# Mutating a helical minibinder against a thermonuclease family protein

The starting design was a helical minibinder of 78 residues, set against a helix and the preceding loop of a thermonuclease family protein from Sphingomonadales. All structures and binding outcomes described here were computed, and none was measured in an experiment.

Target sequence: MKTILAAVILSGLAALSIPPQPAQARQARFTLCTQGGGENCVVDGDTIWLQGEKIRIADIDTPETHPARCAQEALLGEKATLRLRDLLNQGRFSVQPIKRDRDRYGRKLRILERDGQSLGLILVREGLARPYQGGRRAPWCV

Starting design: DEELLKEVMMLIRATLRWIAYYYQGKMDKETIKEMAELVKQYIKKLKEHAKKNPDPKAKALVEALEELLAHLEKILAQ

In silico complex, binder last:
Amino acid sequence: MKTILAAVILSGLAALSIPPQPAQARQARFTLCTQGGGENCVVDGDTIWLQGEKIRIADIDTPETHPARCAQEALLGEKATLRLRDLLNQGRFSVQPIKRDRDRYGRKLRILERDGQSLGLILVREGLARPYQGGRRAPWCV
Amino acid sequence: DEELLKEVMMLIRATLRWIAYYYQGKMDKETIKEMAELVKQYIKKLKEHAKKNPDPKAKALVEALEELLAHLEKILAQ
């Protein structure tokens, strides 16, 4: 009942949009992670924190940034990181499990989707990631 | 063009991250040297762009990259 009244009141002002709803309006805004992770932030192009949990985006591999191993990996990795943040902030997305729940480092393995499309594969299409299905990762440095 | 300016902004962010990692002991001077060479290449590109298309943003970004390069060179000289 209090939530319904709050929504009605905000409707009156939301000619203004509804940015600060509880979990029902949209995902919280993603930032770039600082040291030690965060609540909702992007670590690099295939790794995020979502609601305080570290998630590895399972269907892609992106250049490493913490640290990158060469200058070109650093620049491409920064592009992928910023693009992922922007994609996440465009609206709601779903978090899809895969058969394996966590990797050997304890990160949750998930695919992120919007309107039936993987956000990770958008990065692949844009040249910022490679498809990944497990196994050895190809180097980004020569 | 606008894509080059966007790439330069991304390079600045990457360079700052690498400098931070160097001071944390997570990156060596050889890798810093690679970043310095990449920054030099972008300074050259951006100066050539600015000759063709004078733009206060391009000039400001050249100055920012030159400051970052000076810091990278200071690291390399230690």

The binder's first helix supplied most of the interface. Its E7 and R17 formed salt bridges with target K79 and E78, respectively, while its M10, R13 and A14 lay along the target helix. Binder W18 covered the junction of that helix and the loop, and binder Y21 and M27 met target P67. From the second helix, L38 and Y42 reached target A71 and L75.

## R17->W

The mutation R17->W, in the first helix, was predicted to weaken binding. The arginine had rested against target T65, hydrogen-bonded to H66 and paired with E78. With tryptophan, the binder could not be placed reliably, so its new contacts were unknown. A bulky, neutral ring probably made a poor partner for the acidic E78. The starting design remained the current lead.

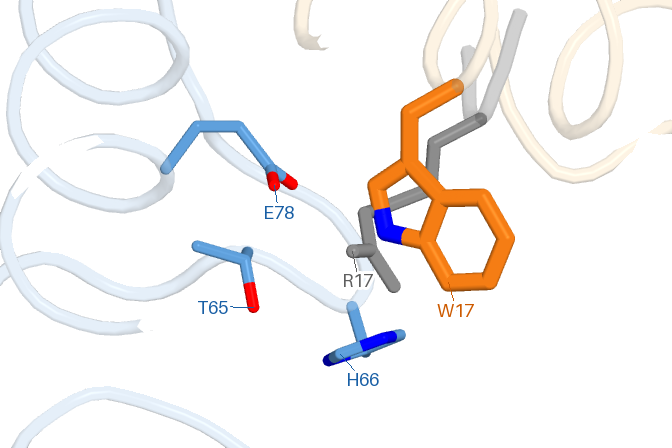
R17->W is shown near target T65, H66 and E78, with the old side chain gray, the new one orange and target residues blue. Only one of the repeated predictions is pictured each time, with dashes for its possible hydrogen bonds; the text goes by what most predictions agree on, which may be fewer bonds.

## R17->K and T31->H

Together, R17->K and T31->H were predicted to strengthen binding. Lysine kept the salt bridge to target E78 but gave up the contacts with T65 and H66. In the second helix, H31 grazed target R69, where threonine had made no lasting contact.

Elsewhere, binder Y21 gained a hydrogen bond to the backbone of target T65, binder M10 met target E78, and binder E34 met target C70. The slimmer lysine may have let its neighbors settle closer, but neither mutation was tested alone. This variant became the current lead.

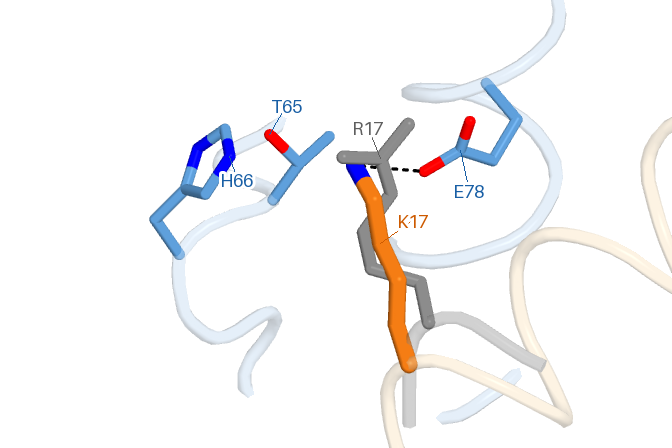
R17->K is shown beside target T65, H66 and E78.

## E34->P

E34->P was predicted to diminish binding greatly. From the second helix, the glutamate had lain against target C70 and A71 and hydrogen-bonded to the backbone of A71. No dependable bound arrangement emerged for the variant. Proline lacks the amide hydrogen that helical hydrogen bonding requires, so it may have distorted the helix as well as removing those contacts. The mutation was dropped.

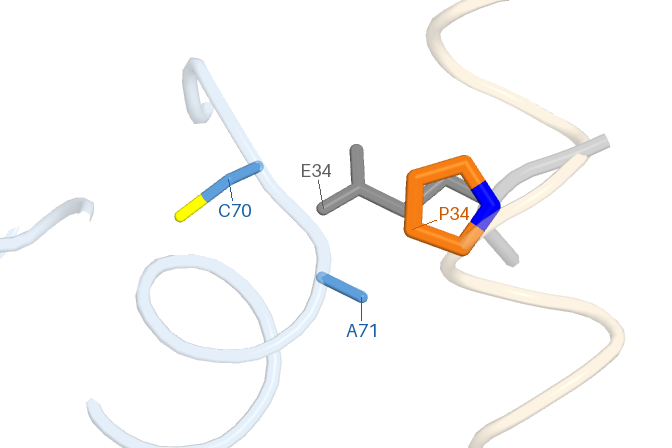
E34->P is shown with target C70 and A71.

## E7->I and K17->P

The variant combining E7->I and K17->P was predicted to weaken binding severely. Both mutations removed charges from the first helix, where E7 had paired with target K79 and K17 with target E78. The binder's position on the target became uncertain. Lost salt bridges and a proline within the helix were both plausible causes, and their effects could not be separated. Neither mutation was kept.

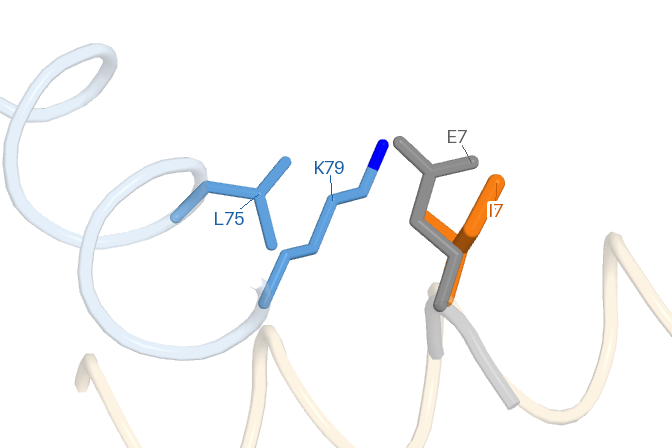
E7->I is shown near target L75 and K79.

## M27->L

M27->L, in the loop between the binder's first two helices, was predicted to boost binding. Methionine had only brushed target P67 and A68, whereas leucine sat firmly against P67. Its branched, less flexible side chain probably offered a steadier nonpolar surface to the proline ring. The mutation joined R17->K and T31->H in the current lead.

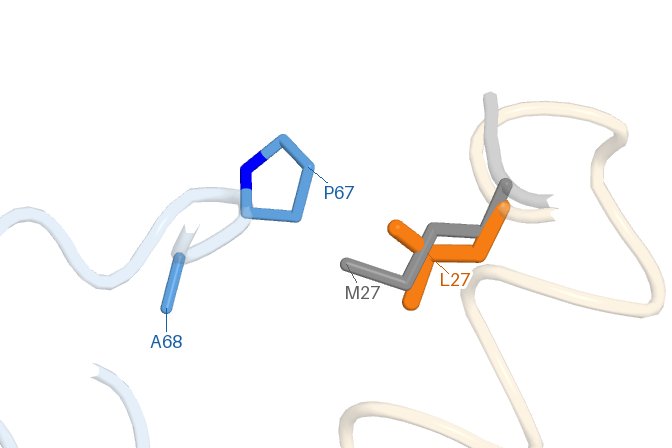
M27->L is shown next to target P67 and A68.

## E34->W

E34->W was predicted to weaken binding sharply. Tryptophan stayed against target C70 but lost the glutamate's packing and backbone hydrogen bond with A71. The large, rigid ring may have fitted poorly at the start of the target helix, so the lost hydrogen bond need not have been the cause. The current lead stood.

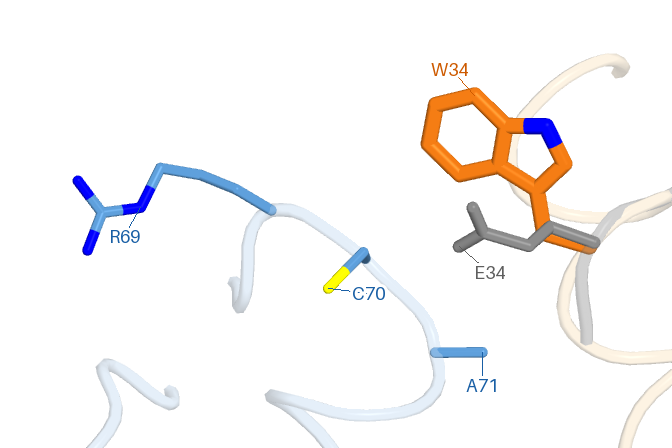
E34->W is shown alongside target R69, C70 and A71.

## M10->A

In the first helix, M10->A was predicted to strengthen binding. Methionine had contacted target E78, K79 and L82, and alanine retained E78 and K79. Meanwhile, binder L11 gained packing against target L75, and binder R13 against target L32. Alanine favors helices, and its small size may have allowed a closer fit for the residues around it. This variant became the current lead.

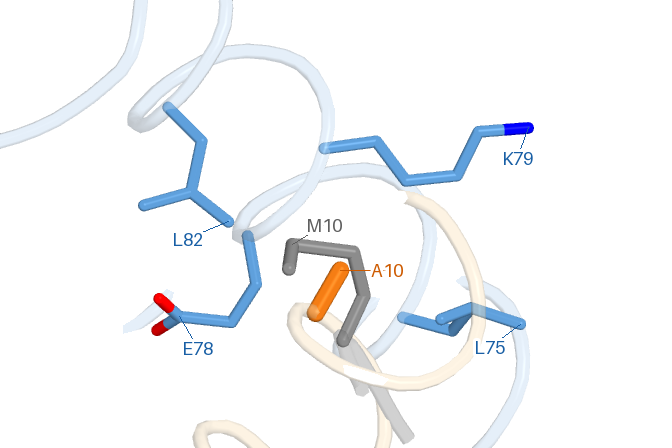
M10->A is shown among target L75, E78, K79 and L82.

## Y21->V and E34->N

The pair Y21->V and E34->N was predicted to diminish binding substantially. Tyrosine had covered target H66 and P67 and hydrogen-bonded to the backbone of T65, while valine scarcely reached P67. Asparagine preserved the hydrogen bond and packing with target A71 but lost C70.

Farther along the first helix, A10 parted from target E78 and K79, and R13 from target L32. Removing the aromatic ring may have loosened the helix's seating, although the asparagine could also have contributed. Both mutations were discarded.

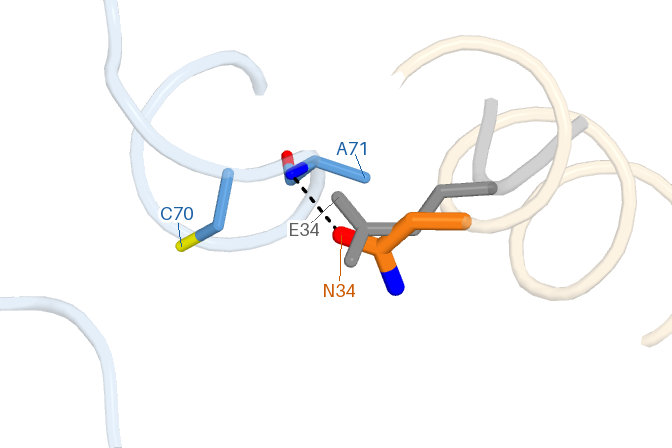
E34->N is shown facing target C70 and A71.

## L38->G

L38->G, in the second helix, was predicted to weaken binding greatly. Leucine had nestled against target A71 and L75, and glycine made no persistent contact. Binder M35 also lost its contact with target A71, and binder Y21 its hydrogen bond to target T65. Glycine probably left a gap over this nonpolar patch and made the helix less stable. The current lead was retained.

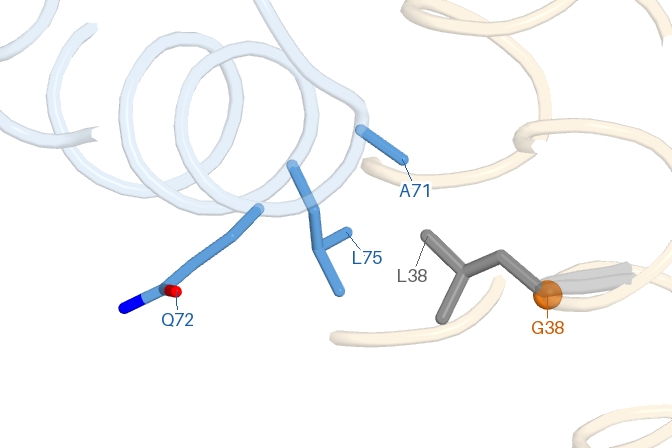
L38->G is shown opposite target A71, Q72 and L75.

## N53->H

N53->H was predicted to leave binding essentially unchanged. The position lay in a binder loop away from the interface, and neither side chain engaged the target, which was consistent with the outcome. The mutation was not carried forward.

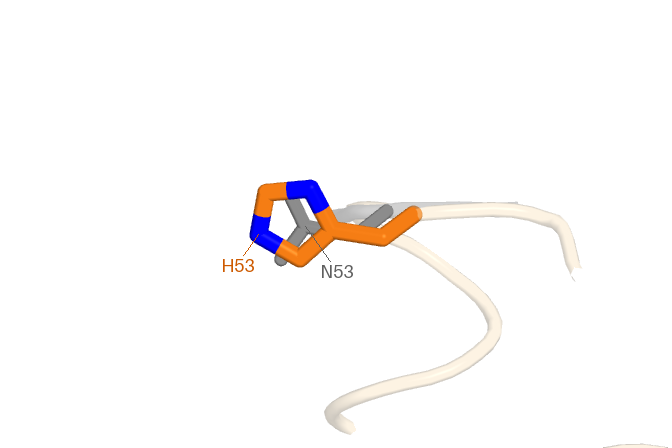
N53->H is shown with no target residue near enough to draw.

## K6->F

Early in the first helix, K6->F was predicted to boost binding. Lysine had made no stable contact, but phenylalanine lay against target K79, L82 and R83. Lysine and arginine carry their charges on long hydrocarbon stems, which can form a nonpolar surface together with a nearby leucine. The ring appeared to use that surface, and removing a positive charge near those basic residues may also have helped. The mutation entered the current lead.

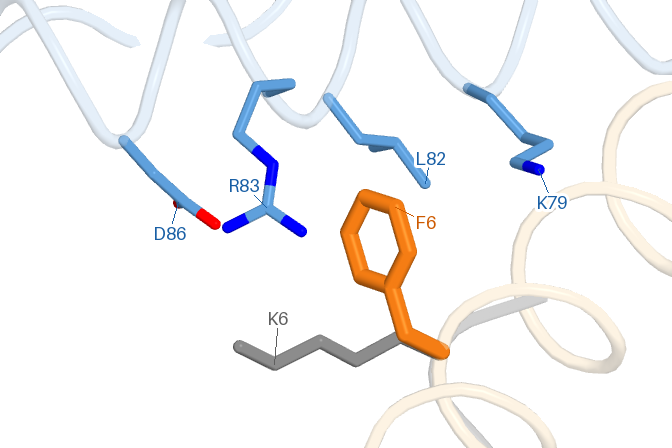
K6->F is shown with target K79, L82, R83 and D86.

## L11->D

L11->D was predicted to diminish binding. The leucine, in the first helix, had pressed against target L75, whereas aspartate only skimmed L75 and K79. Binder A14 shifted from target A74 to L75, and binder M35 and L38 gained contacts with target L75 and Q72, respectively. These adjustments apparently did not offset the cost of placing a charge beside a hydrophobic side chain. The current lead kept its leucine.

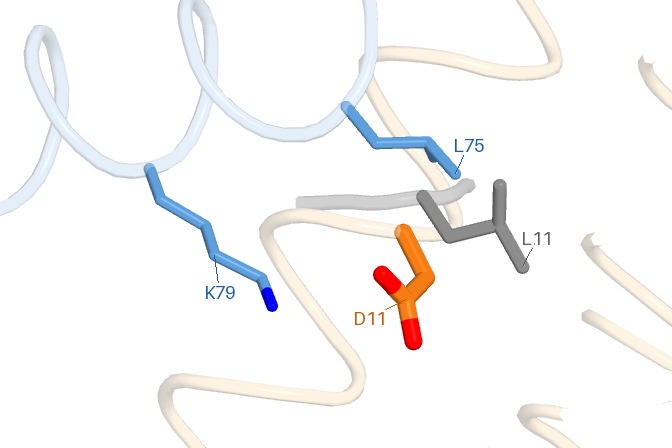
L11->D is shown beside target L75 and K79.

## R13->N and E34->R

With R13->N and E34->R, binding was predicted to stay about the same. Binder N13 still touched target E78 but lost the salt bridge and the contact with target L32. Binder R34 made only glancing contact with target A71, without the backbone hydrogen bond. A new salt bridge between binder E3 and target K79 may have compensated in part. The variant was not adopted.

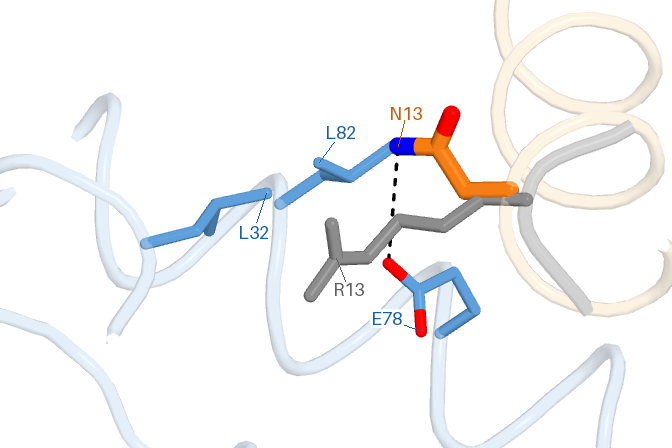
R13->N is shown near target L32, E78 and L82.

## K57->V

K57->V was predicted to have little effect on binding. In the binder's third helix, neither lysine nor valine held a contact with the target, so there was no direct interaction to gain or lose. The current lead stayed as it was.

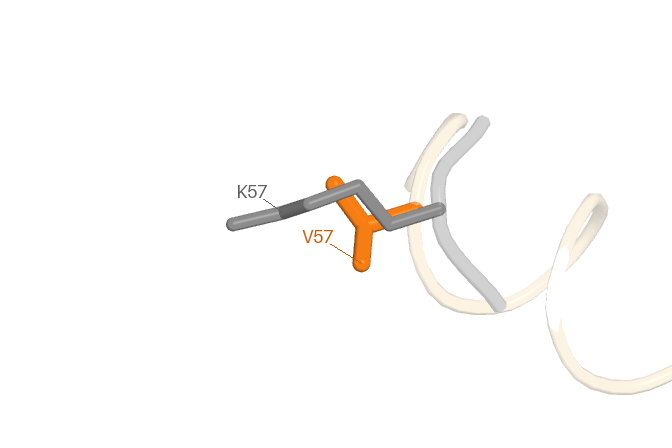
K57->V is shown without target residues, as none lies close enough.

## W18->F and Q41->K

Combining W18->F and Q41->K was predicted to leave binding roughly level. Phenylalanine met target A68, C70, A71 and A74, just as tryptophan had, suggesting that a smaller aromatic ring could cover this patch. Position 41, in the second helix, had no regular target partner before or after. Neither mutation was retained.

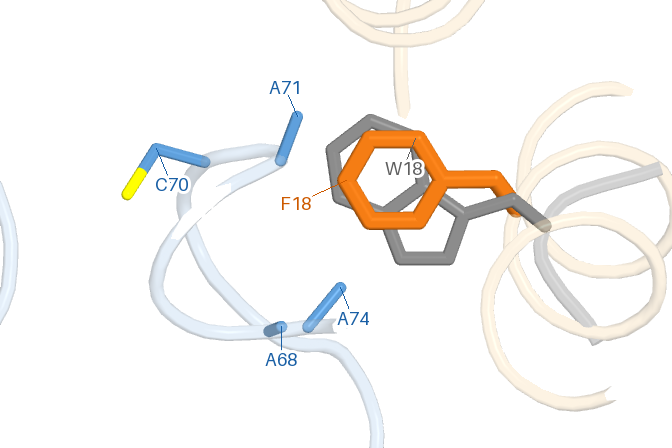
W18->F is shown against target A68, C70, A71 and A74.

## R13->Y and E34->L

R13->Y with E34->L was predicted to make little difference to binding. Tyrosine lost the salt bridge to target E78 but kept the packing with L32 and E78 and added L82. Leucine at binder position 34 lost target C70 and the hydrogen bond, and only just reached target A71. The added packing may have balanced the losses, or those polar interactions may have mattered little. The current lead was unchanged.

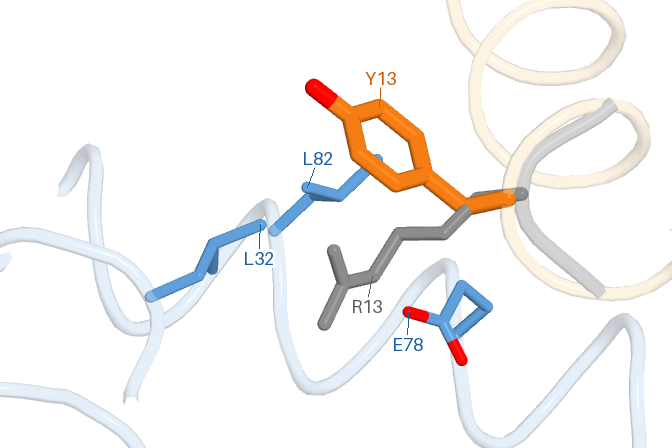
R13->Y is shown with target L32, E78 and L82.

## The final design

The best design overall carried K6->F, M10->A, R17->K, M27->L and T31->H. Together, these mutations were predicted to strengthen binding greatly over the starting design, and the interface was modelled with confidence.

Final sequence: DEELLFEVMALIRATLKWIAYYYQGKLDKEHIKEMAELVKQYIKKLKEHAKKNPDPKAKALVEALEELLAHLEKILAQ

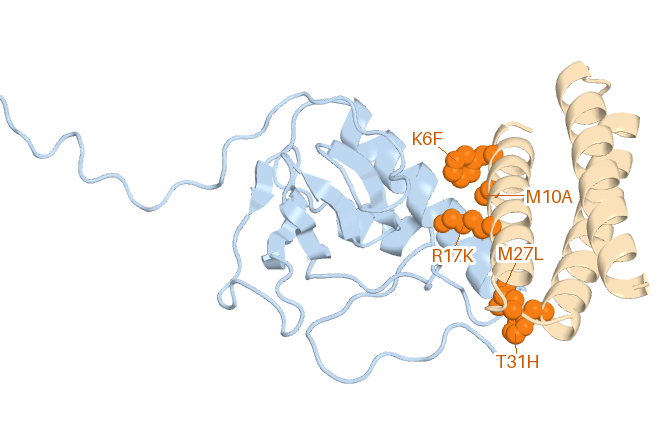
The whole final complex is shown with the target pale blue, the binder pale orange and the side chains that differ from the start as orange spheres.

## What this target wants from a binder

Along the binder's first helix, the predictions favored phenylalanine at position 6 against target K79, L82 and R83, a small residue at 10, and a hydrophobic one at 11 against target L75. They favored a positive charge at 17 opposite target E78, with lysine preferred when accompanied by binder H31. Binder E7 paired with target K79, though its contribution was never isolated. Binder position 13 tolerated asparagine or tyrosine in double mutants.

Around the target loop and the start of the helix, the favored designs had an aromatic ring at binder position 18, with tyrosine at 21 and leucine at 27 meeting target P67. In the binder's second helix, L38 covered target A71 and L75, flanked by M35 and Y42. Glutamate suited binder position 34, but its hydrogen bond appeared dispensable, since arginine and leucine were tolerated alongside mutations at 13.

The predictions disfavored variants with proline in an interface helix, glycine at 38, aspartate at 11, tryptophan at 17 or 34, or valine at 21 together with asparagine at 34. The mutations at binder positions 53 and 57, away from the target, offered no predicted gain.